# Designing a minibinder for the ubiquinol-cytochrome c reductase iron-sulfur subunit

Bacterial target sequence: MEVDISTLQPGEKLTVEWRGKPVWILKRTPQQLESLAQTESQLADPKSDRNTYPTPEYAKNQHRSIKPEVFVGVGICTHLGCSPGDKFQTGPQPSLPDDWHGGFLCACHGSTFDVAGRVFKNKPAPDNLEVPPHMYLSDTVLLIGEDKKA

Starting binder sequence: PSDIEVLREMIRIAEEILEDLEEKGDREEAVKKLQRVLDMVRENRHLFSKEHIKIVEDNLEWFKKYPNSDKQMIEHVREDIEYYRMLLREKENQ

Predicted structure:
């Protein structure tokens, strides 16, 4: 599935459907990128080493993406399959810590994720959000569901 | 009432809350309906985890405390509608 992201602005999230699942394409702000290192010690699997919900090798890095500014993830909580809500505002908010740096909150059971879809410690969700196979066909076109040239 | 009837009613009330906040600007009426939804979640513990109940409680408490929190409550209610619709679909497919 080809997705044109040429109009996607920093801080915006595009949702597409792939295999009946929501796939998020988030263009991250510099502040969102900086937050990834700030909260890493609080994450259950900061390097995405667990494979139940896979992370492709090209996304096993400090920004969990091919290009630092563009995160691609499956928007389904790894606990029981609810879709987490956007919580990009930092600071005090209901059911979030006072020093919240941005991320996602699953309303169903309270799991939280950073802006790379990595789950915080002591949450019902056991794993980071899945990163689907994907590749860039050009600077502005993503191919979702494939990461190998046929 | 059946689980399906409970979920449908909660969705209906939640949609009315969105109307109160987005169209009418009626925070007082929204609080009454938010309290009714919270009561229904507490009465139906077989459908809802204690964690979900706490999220609903925390959001209502925040809304009452901070007069400038309408946008945040609207987001929360939309997320809950999506969750209740997911549960309703699961029940209808059994």
């Amino acid at each position: 599935m080809e997705v044109d992201i040429s109009t996607l602005q920093p801080g915006e999230k595009l949702t597409v459907e792939w295999r009946g699942k929501p796939v998020w394409i988030l263009k991250r702000t510099p502040q969102q990128l900086e937050s990834l290192a700030q909260t890493e010690s609080q994450l259950a699997d900061p390097k995405s080493d667990r494979n139940t919900y896979p992370t492709p090798e090209y996304a096993k890095n400090q920004h969990r993406s091919i290009k630092p500014e563009v995160f691609v993830g499956v928007g389904i909580c790894t606990h029981l399959g609810c879709s987490p809500g956007d919580k990009f505002q930092t600071g005090p908010q209901p059911s979030l810590p006072d020093d919240w740096h941005g991320g996602f909150l699953c309303a169903c059971h309270g799991s939280t994720f950073d802006v790379a879809g990595r789950v915080f410690k002591n949450k019902p969700a056991p794993d980071n959000l899945e990163v689907p196979p994907h590749m860039y066909l050009s600077d502005t076109v993503l191919l979702i569901g494939e990461d190998k040239k046929a | 009432p059946s689980d399906i009837e409970v979920l449908r009613e909660m969705i209906r009330i939640a949609e009315e809350i969105l109307e109160d906040l987005e169209e009418k600007g009626d925070r007082e009426e929204a609080v009454k309906k938010l309290q009714r939804v919270l009561d229904m979640v507490r009465e139906n513990r077989h459908l809802f985890s204690k964690e979900h109940i706490k999220i609903v409680e925390d959001n209502l408490e925040w809304f009452k405390k901070y007069p400038n929190s309408d946008k945040q409550m609207i987001e929360h209610v939309r997320e809950d509608i999506e969750y209740y619709r997911m549960l309703l679909r699961e029940k209808e497919n059994q």

All structures and outcomes here come from computed predictions, not from measurements of binding.

## Val41Leu and Asn59Pro

Binder Val41, in helix 2, has no lasting target contact, while Asn59, in helix 3, rests against target Pro94. What happens with leucine at 41 and proline at 59?

Predicted affinity increases greatly, and this design becomes the reference. Leu41 makes no lasting contact either, and Pro59 still meets Pro94. Binder Ile55 adds target Leu105 and Gly110, and binder His52 shifts its backbone hydrogen bond from target Ala107 to Cys108, though Glu79 loses its salt bridge to target Lys87. Proline may reseat the helix, but neither edit is tested alone.

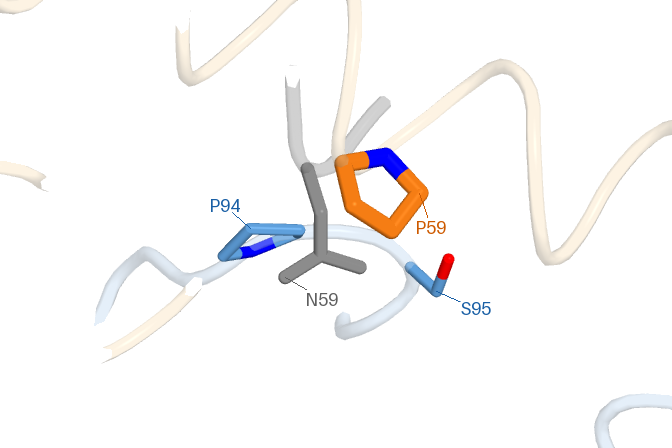
Asn59Pro beside target Pro94 and Ser95, with the old side chain gray, the new one orange and target residues blue. In every panel, a dashed line is a polar contact in that particular model; the discussion ignores those that don't recur across predictions.

## His52Val and Met86Ile

His52 bonds to the backbone of target Cys108, and Met86, in helix 4, touches target Cys82. How do β-branched replacements fare?

The modelled interaction gets much weaker, with no reliable binding pose. Valine's side chain cannot hydrogen-bond and isoleucine lacks methionine's reach, so either edit could be responsible.

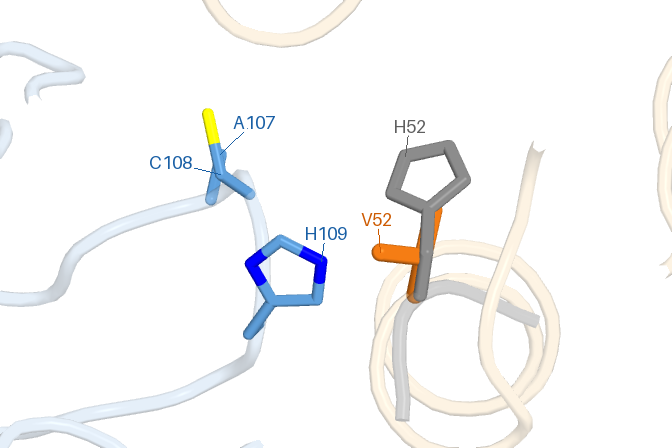
His52Val near target Ala107, Cys108 and His109.

## Ser49Gln, Glu51Tyr and Ile55Leu

Binder loop residue Ser49 grazes target His109, Glu51 lies against it, and Ile55 contacts target Leu105, Ala107 and Gly110. What follows from changing all three?

Predicted affinity decreases sharply, and the binder's placement becomes uncertain. Tyrosine may be too bulky, or leucine may branch in the wrong place.

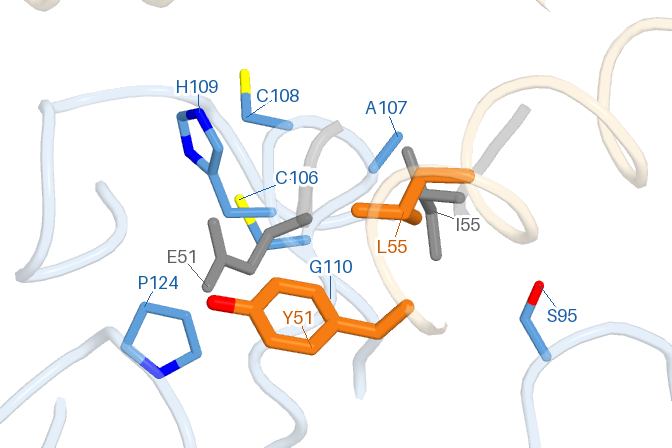
Ile55Leu and Glu51Tyr around target Ala107, His109 and Gly110.

## Ile55Met and His76Arg

Ile55 sits on target Leu105, Ala107 and Gly110, whereas His76, in helix 4, has no consistent partner. What do longer side chains do here?

The modelled interaction gets stronger, making this the reference. Met55 keeps those contacts and adds target Ser95 and His109, probably because its flexible chain follows the surface. Arg76 hydrogen-bonds to Ser95, and Glu79 regains its salt bridge. Both edits may contribute.

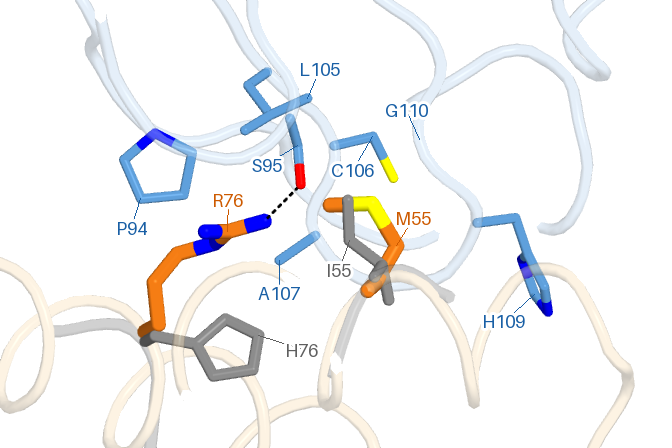
Ile55Met and His76Arg among target Ser95, Leu105, Ala107 and His109.

## Trp62Asp, Glu75Tyr and Arg76Tyr

Trp62 covers target Pro92, Gln93 and Pro94, Glu75 forms a salt bridge with target Lys87, and Arg76 bonds to target Ser95. What if aspartate and two tyrosines take over?

Predicted affinity decreases steeply, and no convincing pose emerges. Aspartate seems a poor substitute for a broad ring against prolines, although the tyrosines, which remove charges, may also hurt.

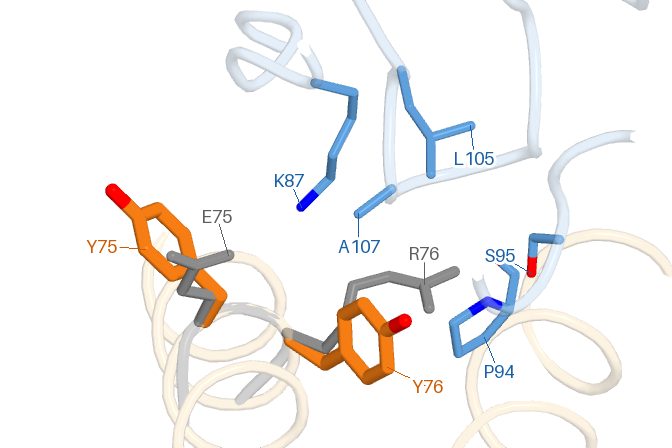
Arg76Tyr and Glu75Tyr laid onto the reference's pose near target Lys87, Pro94 and Ser95.

## Met55Leu and Pro59Asn

Met55 spans target Ser95, Leu105, Ala107, His109 and Gly110, and Pro59 touches target Pro94. How do leucine and the original asparagine compare?

The modelled interaction gets far weaker. Leu55 retains only Ser95 and Gly110. Asn59 keeps Pro94 and gains hydrogen bonds to Ser95, but binder Asp58 loses its own bond there. The new polar contacts apparently cannot offset the lost packing.

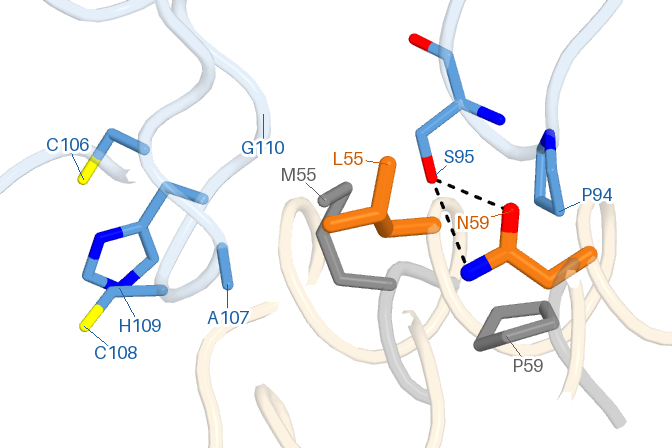
Met55Leu and Pro59Asn near target Pro94, Ser95, Ala107 and Gly110.

## Ile4Lys, Ser49Gln and Arg76Lys

Ile4, in helix 1, has no regular target contact, Ser49 only brushes target His109, and Arg76 bonds to target Ser95. What is the effect of these edits?

Predicted affinity increases, and this design takes over as the reference. Gln49 packs against His109, Lys76 moves to target Ala107, and Lys4 stays out of contact. The added packing may outweigh the loss of Arg76's bond and Glu79's salt bridge. Gln49 is evidently tolerated, which points to Tyr51 or Leu55 for the earlier decrease.

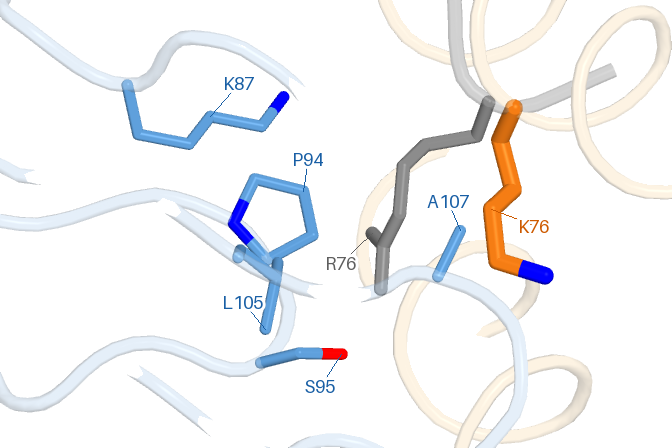
Arg76Lys near target Ser95, Leu105 and Ala107.

## Lys76Val and Tyr83Val

Lys76 leans on target Ala107. Tyr83, also in helix 4, contacts target Cys82, Cys108 and His109, hydrogen-bonding to the last. What does valine at both sites do?

The modelled interaction gets considerably weaker. Val76 merely skims target Pro94, while Val83 reaches only Ala107 and Cys108. Binder His52 trades its Cys108 bond for one to His109, and Gln49 loses its packing. Valine is probably too short at one or both sites.

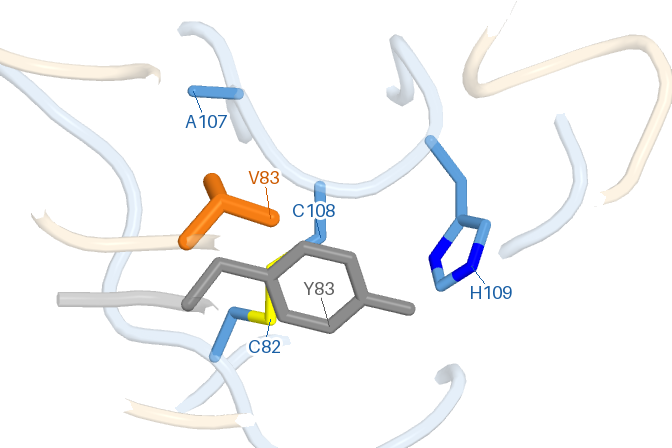
Tyr83Val beside target Cys82, Ala107, Cys108 and His109.

## Glu75Asp and Asp80Arg

Glu75 pairs with target Lys87, and Asp80 lightly touches target Ala107. What comes of shortening one acid and reversing the other's charge?

A large decrease in predicted affinity follows, with no dependable pose. Asp75 may fall short of Lys87, or Arg80 may crowd the interface.

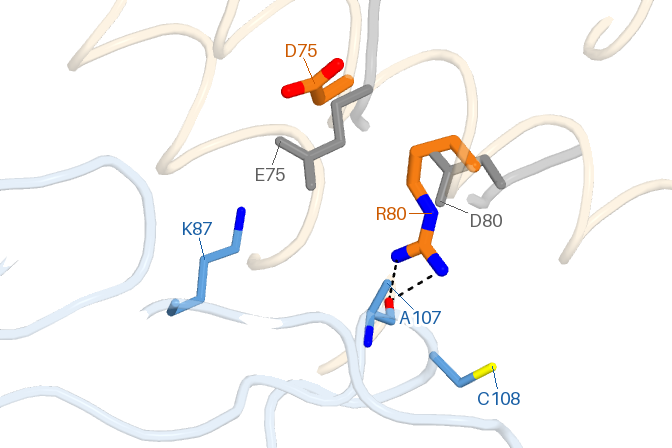
Asp80Arg and Glu75Asp near target Lys87, Ala107 and Cys108.

## His52Lys, Met55Phe and Tyr83Lys

His52 and Tyr83 both contact target Cys108, and Met55 covers neighbouring Ala107, His109 and Gly110. How does this patch respond to two lysines and a phenylalanine?

The modelled interaction gets much weaker, and the pose is unresolved. The lysines may bury unpaired charges where rings used to fit, and rigid phenylalanine may not settle as methionine does.

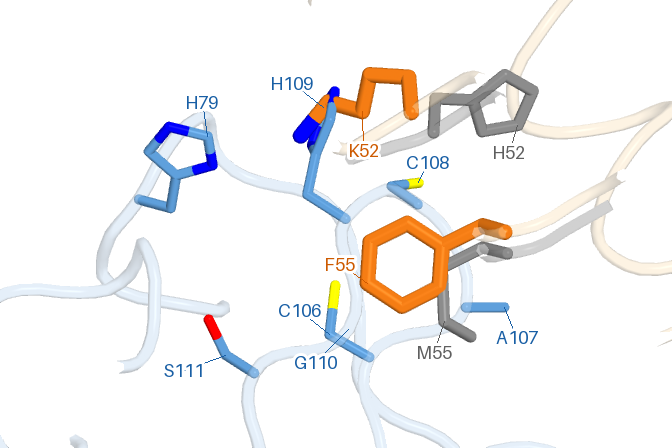
Met55Phe and His52Lys laid onto the reference's pose near target Ala107, Cys108, His109 and Gly110.

## Glu51Ile and Glu79Asp

Glu51 rests on target His109, and Glu79 on target Ala107. What happens when both are shortened?

Predicted affinity decreases greatly, leaving no trustworthy pose. Isoleucine removes a charge beside the histidine, while aspartate offers less carbon for packing against alanine. Either could matter.

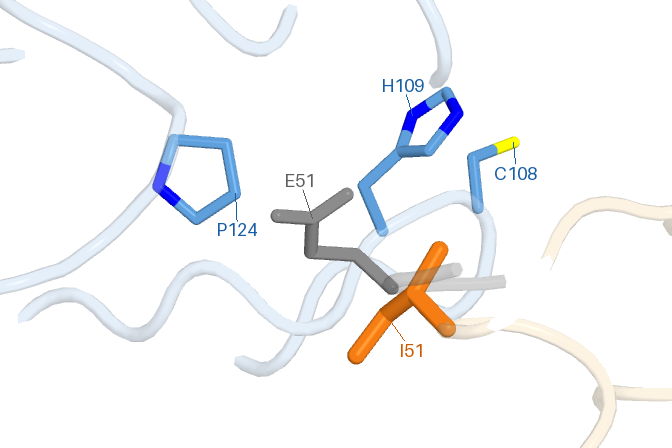
Glu51Ile beside target Cys108, His109 and Pro124.

## Glu75Trp and Glu79Asp

Glu75 holds the salt bridge to target Lys87, and Glu79 meets target Ala107. How does Asp79 fare alongside tryptophan at 75?

The modelled interaction gets far weaker, again without a settled pose. The shared Glu79Asp edit is a suspect, but tryptophan also adds bulk and cannot form a salt bridge.

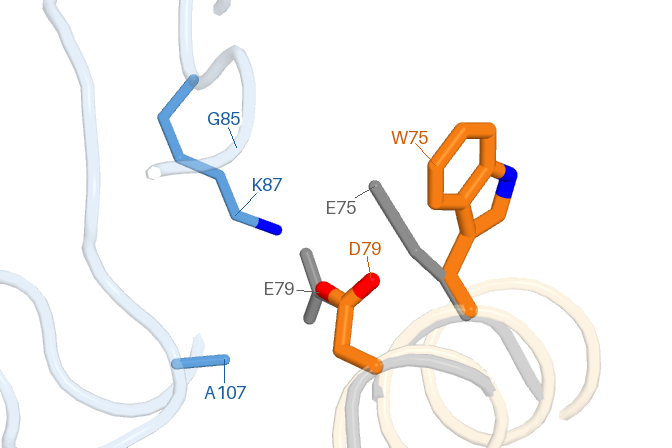
Glu79Asp and Glu75Trp laid onto the reference's pose near target Gly85, Lys87 and Ala107.

## Glu51Leu, Pro59Leu and Gln72Leu

Glu51 touches target His109, while Pro59 and Gln72, in helix 4, both contact target Pro94. What does leucine bring to these positions?

Predicted affinity decreases markedly. Leu51 still meets His109, but Leu59 and Leu72 only graze Pro94, and Asp58 stops packing against target Ser95. Shape seems to count for more than hydrophobicity along this loop.

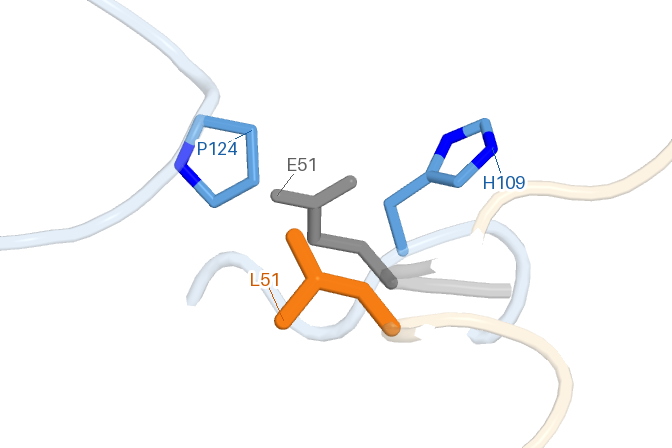
Glu51Leu beside target His109 and Pro124.

## Gln49Ser, Met55Ile and Glu75Gln

Gln49 and Met55 both reach target His109, and Glu75 pairs with target Lys87. What results from restoring the starting residues at 49 and 55 while neutralising 75?

The modelled interaction gets weaker. Ser49 hardly reaches His109, Ile55 gives up His109 and Leu105, and Gln75 bonds to the backbone of target Asp86. Reduced packing is a plausible cause, though the salt bridge goes too.

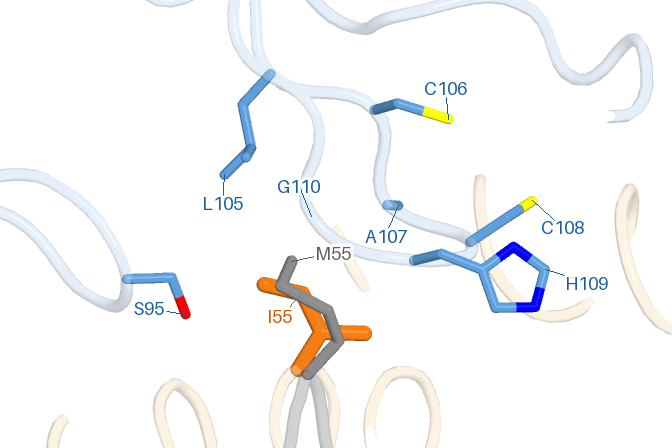
Met55Ile among target Ser95, Leu105, Ala107, His109 and Gly110.

## Gln72Leu and Glu75Gln

Gln72 lies against target Pro94, and Glu75 bridges to target Lys87. What do these edits do without their earlier companions?

Predicted affinity stays about the same, so the reference stands. Leu72 maintains the Pro94 contact, and Gln75 hydrogen-bonds to Lys87, suggesting that the charge is dispensable. The two preceding decreases therefore probably stem from positions 51 or 59 in the first case, and 49 or 55 in the second.

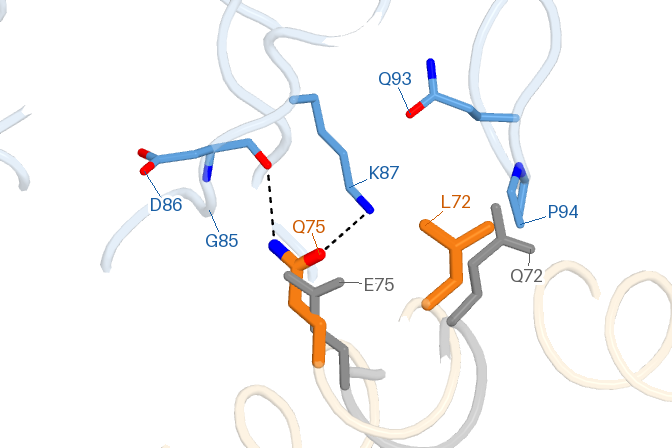
Gln72Leu and Glu75Gln near target Lys87, Gln93 and Pro94.

## What this target wants from a binder

The best design carries Ile4Lys, Val41Leu, Ser49Gln, Ile55Met, Asn59Pro and His76Lys. Its modelled interaction is far stronger than the starting binder's, with a confidently predicted interface.

Final binder sequence: PSDKEVLREMIRIAEEILEDLEEKGDREEAVKKLQRVLDMLRENRHLFQKEHIKMVEDPLEWFKKYPNSDKQMIEKVREDIEYYRMLLREKENQ

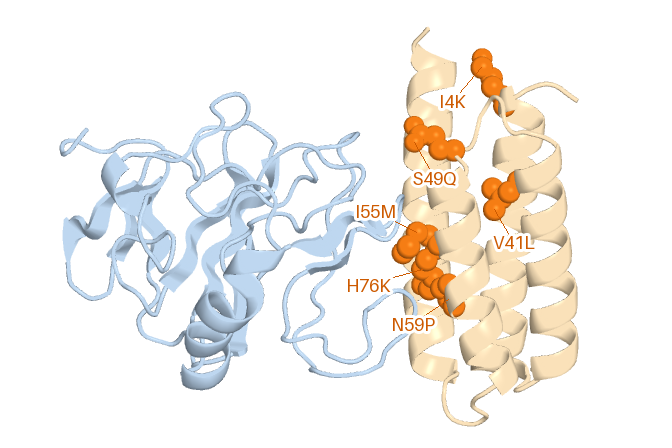
The final complex, with the target pale blue, the binder pale orange and side chains that differ from the start as orange spheres.

The predictions favor close packing by helices 3 and 4 over two target patches. Around target Leu105 to Gly110, they favor flexible Met55, hydrogen-bonding rings at His52 and Tyr83, and long polar side chains at Gln49, Glu51, Lys76 and Glu79, with Met86 reaching nearby target Cys82. Along target Pro92 to Ser95, they favor broad Trp62, compact Pro59 and hydrogen-bonding Asp58. Position 72 appears to accept glutamine or leucine, and position 75 glutamate or glutamine, both able to reach target Lys87.

The predictions argue against branched or aromatic replacements for Met55, replacing Pro59 or the interface rings, shortening Glu79, and putting hydrophobic residues at 51 or aromatics at 75. Because edits always come in groups, these preferences remain inferences about individual positions.